Fitting a minibinder to 3-isopropylmalate dehydratase

The surface our binder covers on 3-isopropylmalate dehydratase is made of helices and neighbouring loops. Much of it is hydrophobic, a mix of aliphatic side chains and aromatic rings, with arginine and asparagine supplying a polar stretch.

Here is the target: MTGKAIVLGDNVSGDQIIGGNRLAGVNSEADAVPYLFEACRSDFASVYKEGDILAAGENFGCGSSREQIIPVMRAAGIRCVVARSFSRHFYRSGINMGVLPLECDAKIRDGDTVTVDLEHSRIQVNDCAPVGFTPFPKQVLGYISEGGLLNYYKKHHTLK

And here is the starting minibinder, 82 residues long: PSEEARAILKALRETYEEYKKTKSEKVKAALLEKAEKLIQQLKEAEKDDEEIQELVDLMRFYFNVGISPDVMLIIVDGIMNQ

Folding the sequences together gives this model.
């Protein structure tokens, strides 16, 4: 995966990913997509393109837990987040519902070209030396790409 | 899986079914400790079966993440059907 970085900063809470009032006001995840990150990156809806790489600092997804944020992020085309760290509940929800939480110490600036190498668990920022991220088993990557193991198993009826 | 592994998998299924029924956080913690021991026993019981070892490593990954009992039960069934 290669895309342009959109930087979000430290301590991006669940409410900063999407406000609870926005989730309550919509009938589907797709209807909430225009409001993603409006509280912390107000230009997100206008600049984000599928394939762009979200880059955050410490504690991405902190604060109150709302599992619906993962389906909204997926509906926008978001498949991973690169951050120095994640809240425990976001990390679990991302794995369970299909947004890869990539823990990496790479320094990423807004607009950098970021390449994510899932096979070797490395991130390259521009022409810099690659930086490793916490690896995932290959099968788990497959499950996450399809929206999590439960969704994968319902569709394929196998763990293979 | 071997007869020993099937017994361990049955015990794992029972452990997670009990986890779903209980409201006590103390009992839930004890059941997770039991599940962790059973997963290690399963790894030892099937140490020579590479395909089952990969599935046990998958089970351990999801256990360490703290994923829901329903996901863990799917993995138990997946190994049982090998």
């Amino acid at each position: 995966m290669t895309g342009k970085a959109i930087v979000l900063g430290d301590n991006v809470s669940g409410d900063q990913i999407i406000g609870g009032n926005r989730l309550a006001g919509v009938n589907s995840e797709a209807d909430a997509v225009p409001y993603l990150f409006e509280a912390c990156r107000s230009d997100f809806a206008s600049v984000y393109k599928e394939g762009d790489i979200l880059a955050a600092g410490e504690n991405f997804g902190c604060g109150s837990s709302r599992e619906q944020i993962i389906p909204v992020m997926r509906a926008a085309g978001i498949r991973c987040v690169v951050a120095r760290s994640f809240s425990r509940h976001f990390y679990r929800s991302g794995i369970n519902m299909g947004v890869l939480p990539l823990e990496c110490d790479a320094k990423i600036r807004d607009g950098d070209t970021v390449t994510v190498d899932l096979e070797h668990s490395r991130i390259q920022v521009n022409d810099c030396a690659p930086v490793g991220f916490t690896p995932f088993p290959k099968q788990v990557l497959g499950y996450i790409s399809e929206g999590g193991l439960l969704n994968y198993y319902k569709k394929h009826h196998t763990l293979k | 899986p071997s007869e020993e592994a099937r017994a361990i998998l049955k015990a794992l299924r029972e452990t997670y079914e009990e986890y779903k029924k209980t409201k006590s956080e103390k009992v839930k913690a004890a059941l997770l400790e039991k599940a962790e021991k059973l997963i290690q026993q399963l790894k030892e019981a099937e140490k020579d079966d590479e395909e089952i070892q990969e599935l046990v490593d998958l089970m351990r990954f999801y256990f360490n993440v703290g994923i829901s009992p329903d996901v863990m039960l799917i993995i138990v069934d997946g190994i049982m059907n090998q």

Nothing here has been assayed: the structures, and every effect on binding, are a model's predictions.

The binder meets the target with its third helix, its fourth helix and the loop between them. Each candidate is made from the best design so far, which we call the working design, and is compared with it.

We begin in the binder's third helix with leucine 58 to tyrosine. The leucine rests against the target's Tyr143. If this mutation is tested, it is predicted to come out far behind the starting design. The model finds no reliable way to dock it, so we have no new contacts to read. Perhaps a rigid ring cannot fit where the leucine sits. We keep Leu58.

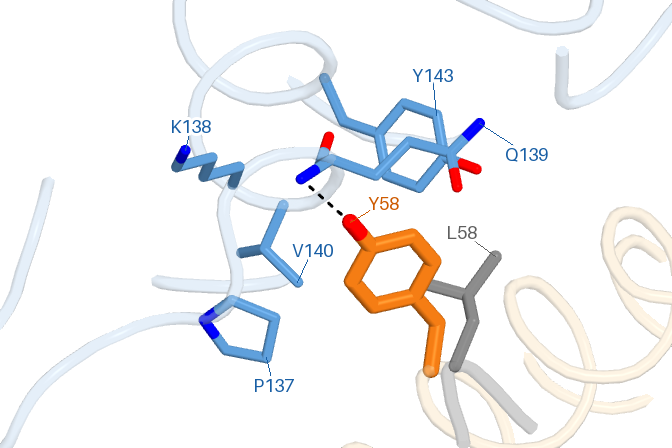
Leucine 58 to tyrosine, with the old side chain in gray, the new one in orange, and target residues including Val140 and Tyr143 in blue. Here and below, any dashes link polar atoms that lie close in one sampled model; the text counts only contacts that most of the models share.

In the binder's loop, we take glycine 66 to alanine. The glycine only grazes the target's Arg88 and Arg92. It would seem that this mutation leaves predicted affinity higher. Ala66 nestles against the target's Arg92 and Ile95, and its backbone makes a hydrogen bond to Asn96. Next door, the binder's Val65 trades Arg92 and Ile95 for the target's Tyr91. The methyl group probably fills a small space, and may also steady the loop. Ala66 joins the working design.

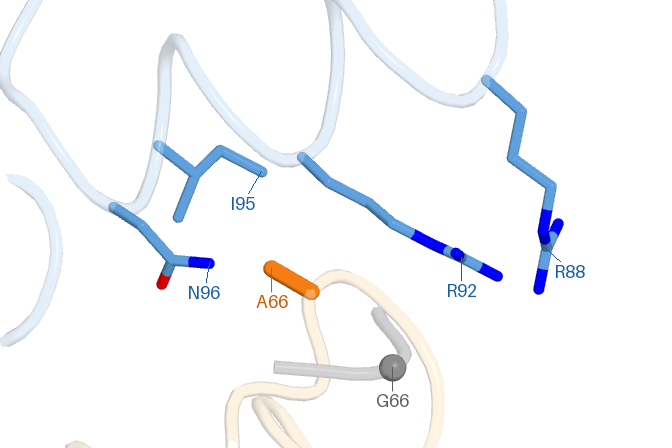
Glycine 66 to alanine, with the target's Arg88, Arg92, Ile95 and Asn96.

Now consider leucine 58 to phenylalanine, again at the contact with the target's Tyr143. Adding this mutation to the binder is expected to make binding much weaker. No convincing complex emerges. Since phenylalanine lacks tyrosine's hydroxyl, the likely trouble is the ring they share. Leucine stays.

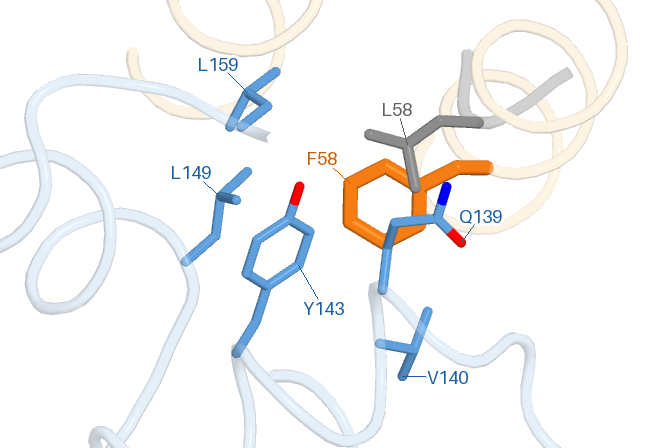
Leucine 58 to phenylalanine, near the target's Val140, Tyr143 and Leu149.

The next candidate pairs asparagine 64 to glutamate with alanine 66 to aspartate. Asn64, in the third helix, has no lasting contact in the working design, while Ala66 touches the target's Arg92, Ile95 and Asn96. For this variant, predicted affinity falls sharply. Glu64 also stays out of contact. Asp66 forms a salt bridge with Arg92, and the binder's Ile67 reaches Asn96, but alanine's packing and hydrogen bond are gone, and Val65 leaves the target's Tyr91. The salt bridge apparently cannot cover the losses, though we cannot separate the mutations. Neither is kept.

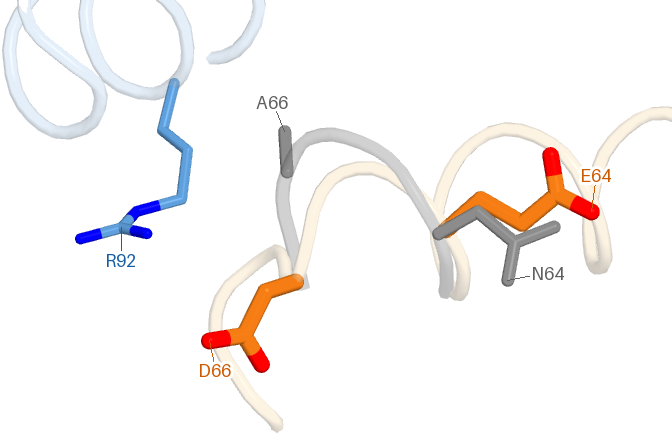
Asparagine 64 to glutamate and alanine 66 to aspartate beside the target's Arg92, with the old binder laid onto the new pose.

We then combine leucine 58 to phenylalanine with alanine 66 to tyrosine, changing the helix contact with the target's Tyr143 and the loop contacts with Arg92, Ile95 and Asn96. The pair is worth a look, because it is predicted to impair binding severely. The model cannot place this binder with any certainty. Phe58 does that alone, so we learn little about Tyr66, and the working design stands.

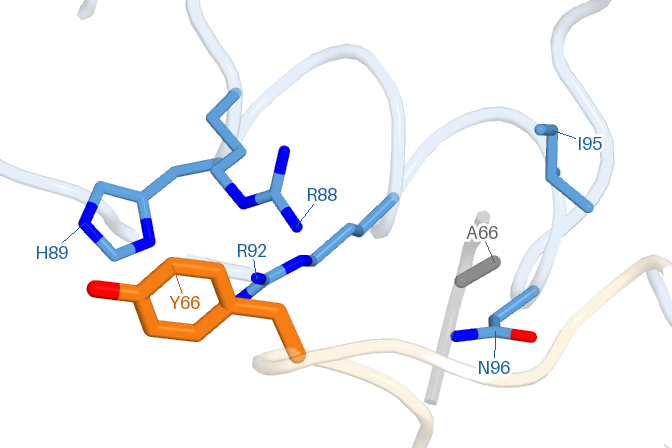
Alanine 66 to tyrosine near the target's Arg92, Ile95 and Asn96, with the variant laid onto the earlier design's pose.

What about alanine 66 to glutamine, alone? It replaces the methyl group lying against the target's Arg92 and Ile95. If it is tested, we expect it to come out behind the working design. Gln66 merely brushes Arg92, and the backbone hydrogen bond to Asn96 disappears. A longer, polar side chain plausibly keeps the loop from settling in close. We retain alanine.

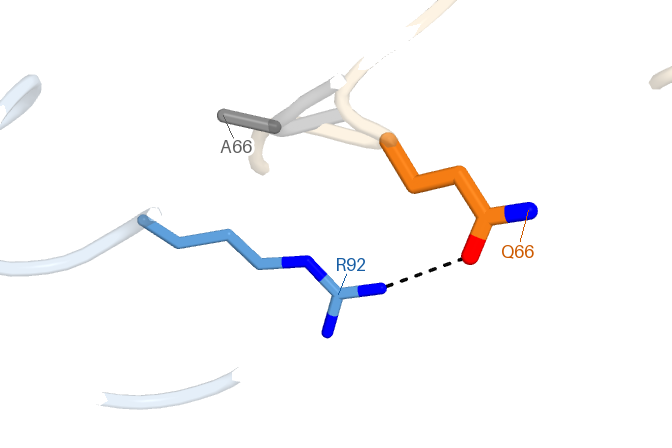
Alanine 66 to glutamine beside the target's Arg92, with the old binder laid onto the new pose.

Alanine 66 to asparagine puts a shorter amide at that same spot by the target's Arg92, Ile95 and Asn96. It would seem that this leaves computed affinity far lower than the working design's. Asn66 only skims the target's Arg88 and Arg92, and the binder's Val65 loses Tyr91. Asparagine costs more than the longer glutamine, so size alone is no explanation; a polar group close to the backbone may be especially awkward. Alanine stays again.

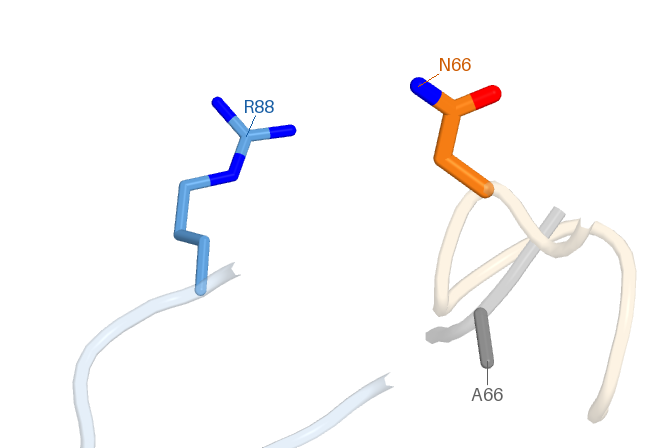
Alanine 66 to asparagine beside the target's Arg88, with the old binder laid onto the new pose.

Over in the binder's second helix, we have valine 27 to glutamate. The valine makes no consistent contact with the target. Adding this mutation should leave predicted binding about the same. The glutamate makes none either, presumably because it lies too far from the interface. We keep the valine.

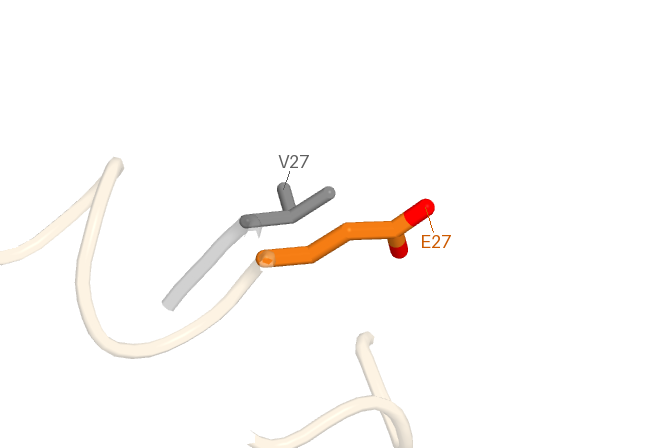
Valine 27 to glutamate, with no target residue close enough to be drawn.

Another candidate joins alanine 66 to glycine with isoleucine 74 to threonine. Ala66 holds the target's Arg92, Ile95 and Asn96, and Ile74, in the fourth helix, lies against its Leu150 and Tyr153. For this variant, modelled affinity falls. Gly66 hardly reaches Arg88 and Arg92, while Thr74 keeps isoleucine's partners and adds Leu149. Elsewhere on the binder, Val65 moves from the target's Tyr91 to Ile95, Ile67 meets Asn96, and Ile75 meets Leu159. Undoing the alanine could explain the drop, so threonine's own effect remains open. Neither mutation goes forward.

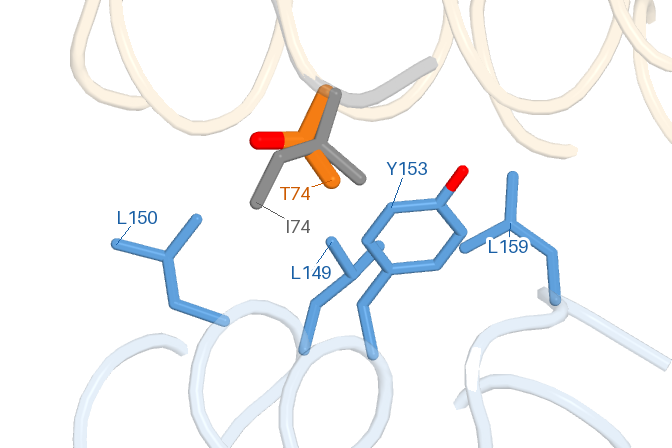
Isoleucine 74 to threonine, with the target's Leu149, Leu150, Tyr153 and Leu159.

Back in the third helix, take tyrosine 62 to leucine. The tyrosine sits among the target's Val140, Tyr143 and Leu149. This one deserves a look because, in the model, it greatly impairs binding. No dependable bound arrangement is found. Leucine is hydrophobic too, which suggests that the site needs tyrosine's reach, flat face or hydroxyl. Tyr62 remains.

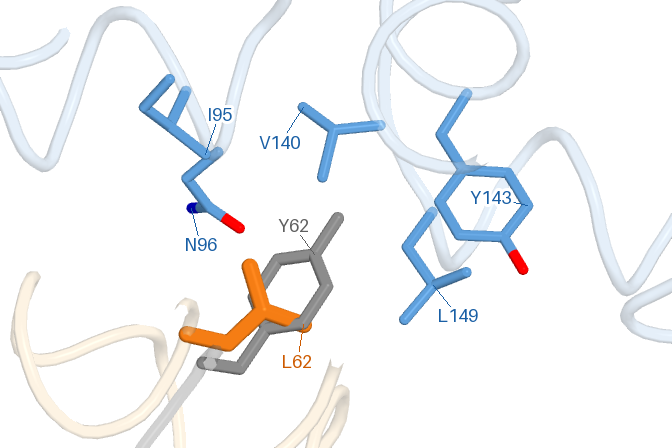
Tyrosine 62 to leucine, among target residues including Val140, Tyr143 and Leu149.

In the loop, serine 68 to aspartate changes a residue that only brushes the target's Asn96. If it is tested, it is predicted to come out roughly level with the working design. Asp68 touches Asn96 just as lightly, so its charge probably stays in water. We leave the serine in place.

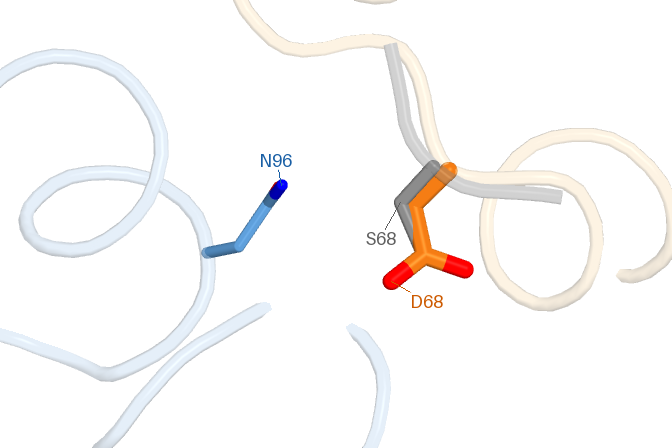
Serine 68 to aspartate, beside the target's Asn96.

Next comes phenylalanine 61 to tryptophan, in the third helix. The phenylalanine lies against the target's Ile95, Phe136, Pro137 and Val140. It would seem that this mutation leaves predicted affinity higher. Trp61 keeps the same partners, and the binder's Ile74 picks up the target's Leu149. The broader ring likely covers this hydrophobic patch more fully. The working design now carries Trp61 along with Ala66.

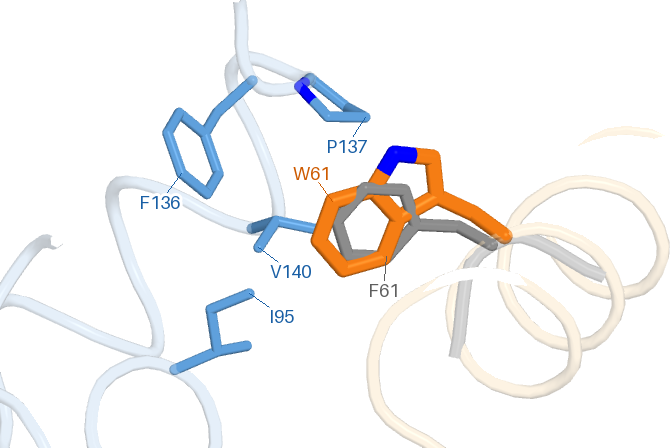
Phenylalanine 61 to tryptophan, with the target's Ile95, Phe136, Pro137 and Val140.

We now pair valine 65 to phenylalanine with isoleucine 74 to leucine. Val65, at the end of the third helix, touches the target's Tyr91, and Ile74 touches its Leu149, Leu150 and Tyr153. Adding both is expected to make binding much weaker. The model settles on no trustworthy complex. Extra bulk at 65 or altered branching at 74 could be responsible, and we cannot tell which. Both are set aside.

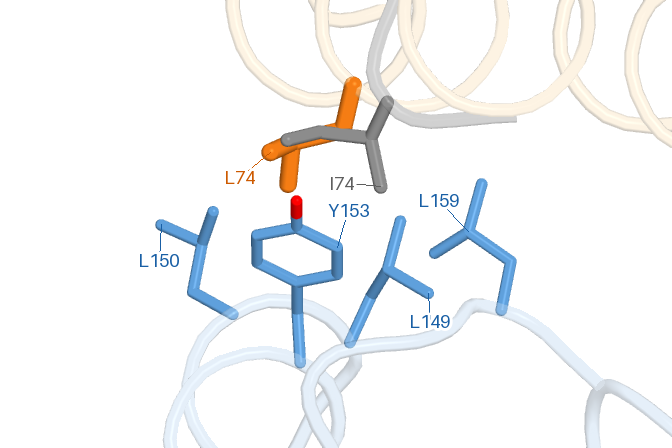
Isoleucine 74 to leucine, with the target's Leu149, Leu150, Tyr153 and Leu159.

Leucine 58 to tryptophan takes us back to the side chain resting on the target's Tyr143. For this variant, predicted affinity falls steeply, and the binder's placement is uncertain. Tyrosine, phenylalanine and tryptophan all behave alike here, which points to a space unsuited to aromatic rings. We hold on to leucine.

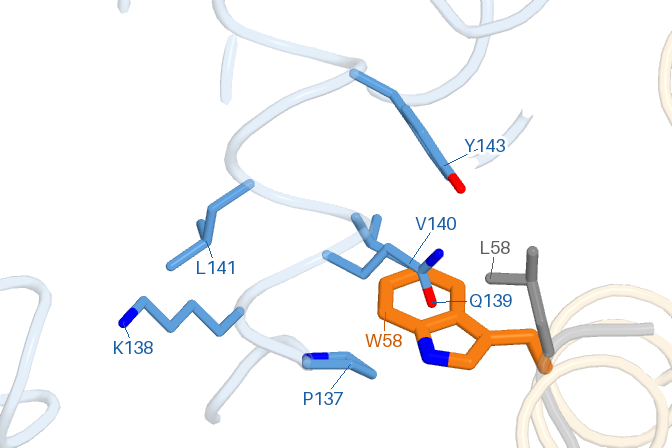
Leucine 58 to tryptophan near the target's Gln139, Val140 and Tyr143, with the variant laid onto the earlier design's pose.

Consider tryptophan 61 to isoleucine together with tyrosine 62 to valine. Between them, these rings cover the target's Ile95, Phe136, Pro137, Val140, Tyr143 and Leu149. The pair is instructive, because it is predicted to impair binding badly. There is no credible docked structure to inspect. Smaller, beta-branched residues probably leave the patch underfilled, and may suit the helix less well, though we cannot divide the blame. Both rings stay.

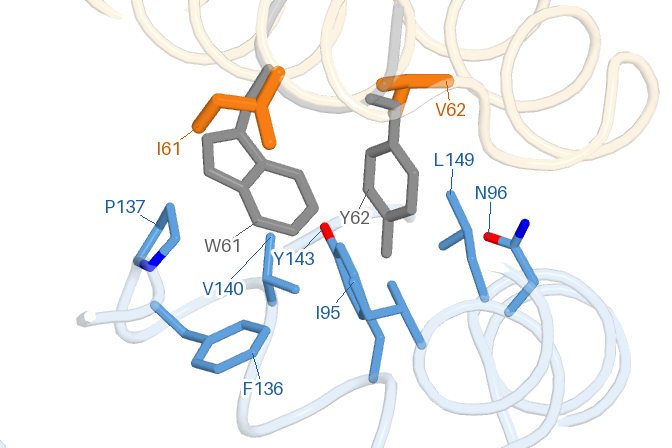
Tryptophan 61 to isoleucine and tyrosine 62 to valine near the target's Ile95, Phe136, Val140 and Tyr143, with the variant laid onto the earlier design's pose.

In the fourth helix, isoleucine 74 to phenylalanine changes the side chain set against the target's Leu149, Leu150 and Tyr153. If it is tested, we expect it to come out far behind the working design. The model cannot dock it with confidence. The ring may be too bulky to let this helix lie against the target, and we keep isoleucine.

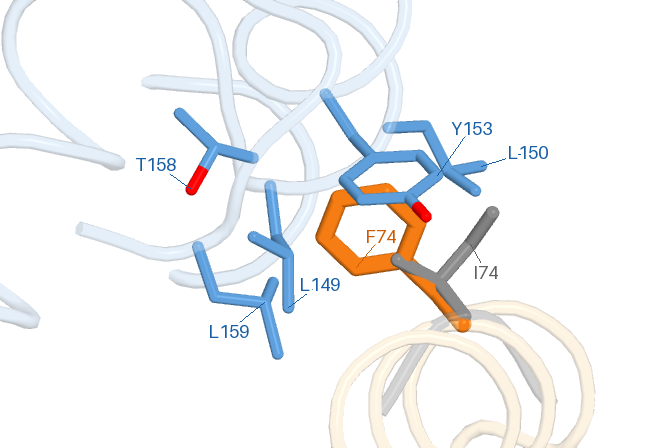
Isoleucine 74 to phenylalanine near the target's Leu149, Leu150 and Tyr153, with the variant laid onto the earlier design's pose.

Now take isoleucine 67 to phenylalanine, in the loop, with aspartate 77 to glutamate, in the fourth helix. Ile67 just grazes the target's Asn96, and Asp77 scarcely reaches its Tyr153. It would seem that together they leave computed affinity higher. Phe67 makes only glancing contact with Arg92 and Asn96, but Glu77 now lies against Tyr153, and the binder's Asn81 gains a hydrogen bond to that tyrosine. Glutamate's extra reach is a plausible explanation, although neither mutation is tried alone. Both are kept.

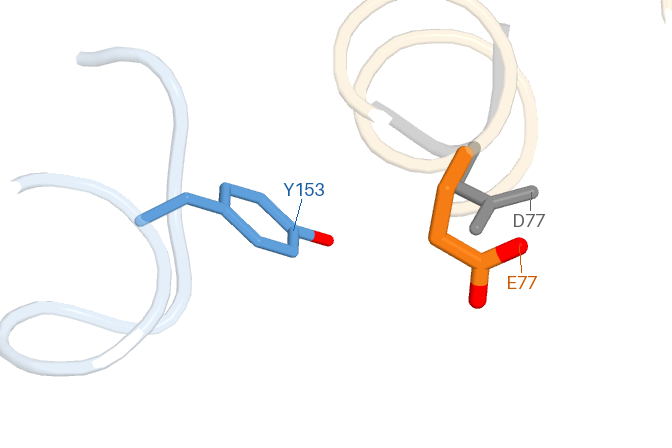
Aspartate 77 to glutamate, beside the target's Tyr153.

That candidate is the best of the series, predicted to bind far better than the start. It carries Trp61, Ala66, Phe67 and Glu77.

Here is its sequence: PSEEARAILKALRETYEEYKKTKSEKVKAALLEKAEKLIQQLKEAEKDDEEIQELVDLMRWYFNVAFSPDVMLIIVEGIMNQ

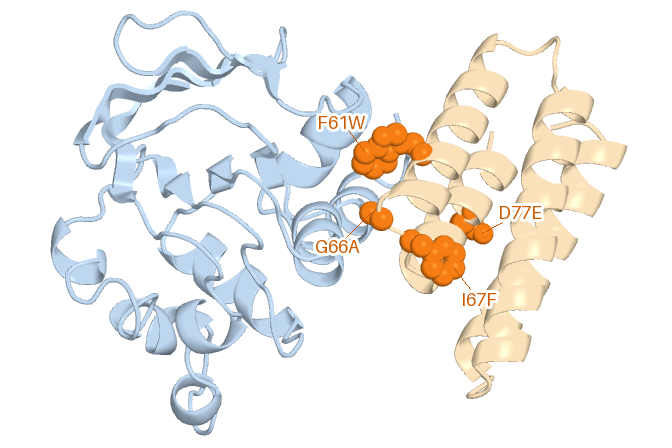
The whole final complex, with the target in pale blue, the binder in pale orange, and the side chains that differ from the start as orange spheres.

So what does this target want? The predictions favor large aromatics on the binder's third helix: tryptophan at 61, over the target's Ile95, Phe136, Pro137 and Val140, and tyrosine at 62, against Val140, Tyr143 and Leu149. Around them they favor aliphatic side chains, with leucine at 58 and isoleucine at 74. The binder's Leu55, Val65, Val71 and Ile75 add further packing, though none is varied alone.

In the loop, they favor alanine at 66, small enough for the backbone to reach the target's Asn96. Phenylalanine at 67 and glutamate at 77 are favored as a pair, with the fourth helix engaging the target's Tyr153. They argue against aromatic rings at 58 or 74, a smaller aliphatic residue at 62, and larger polar side chains at 66, while a negative charge at 27 or 68 offers no clear gain.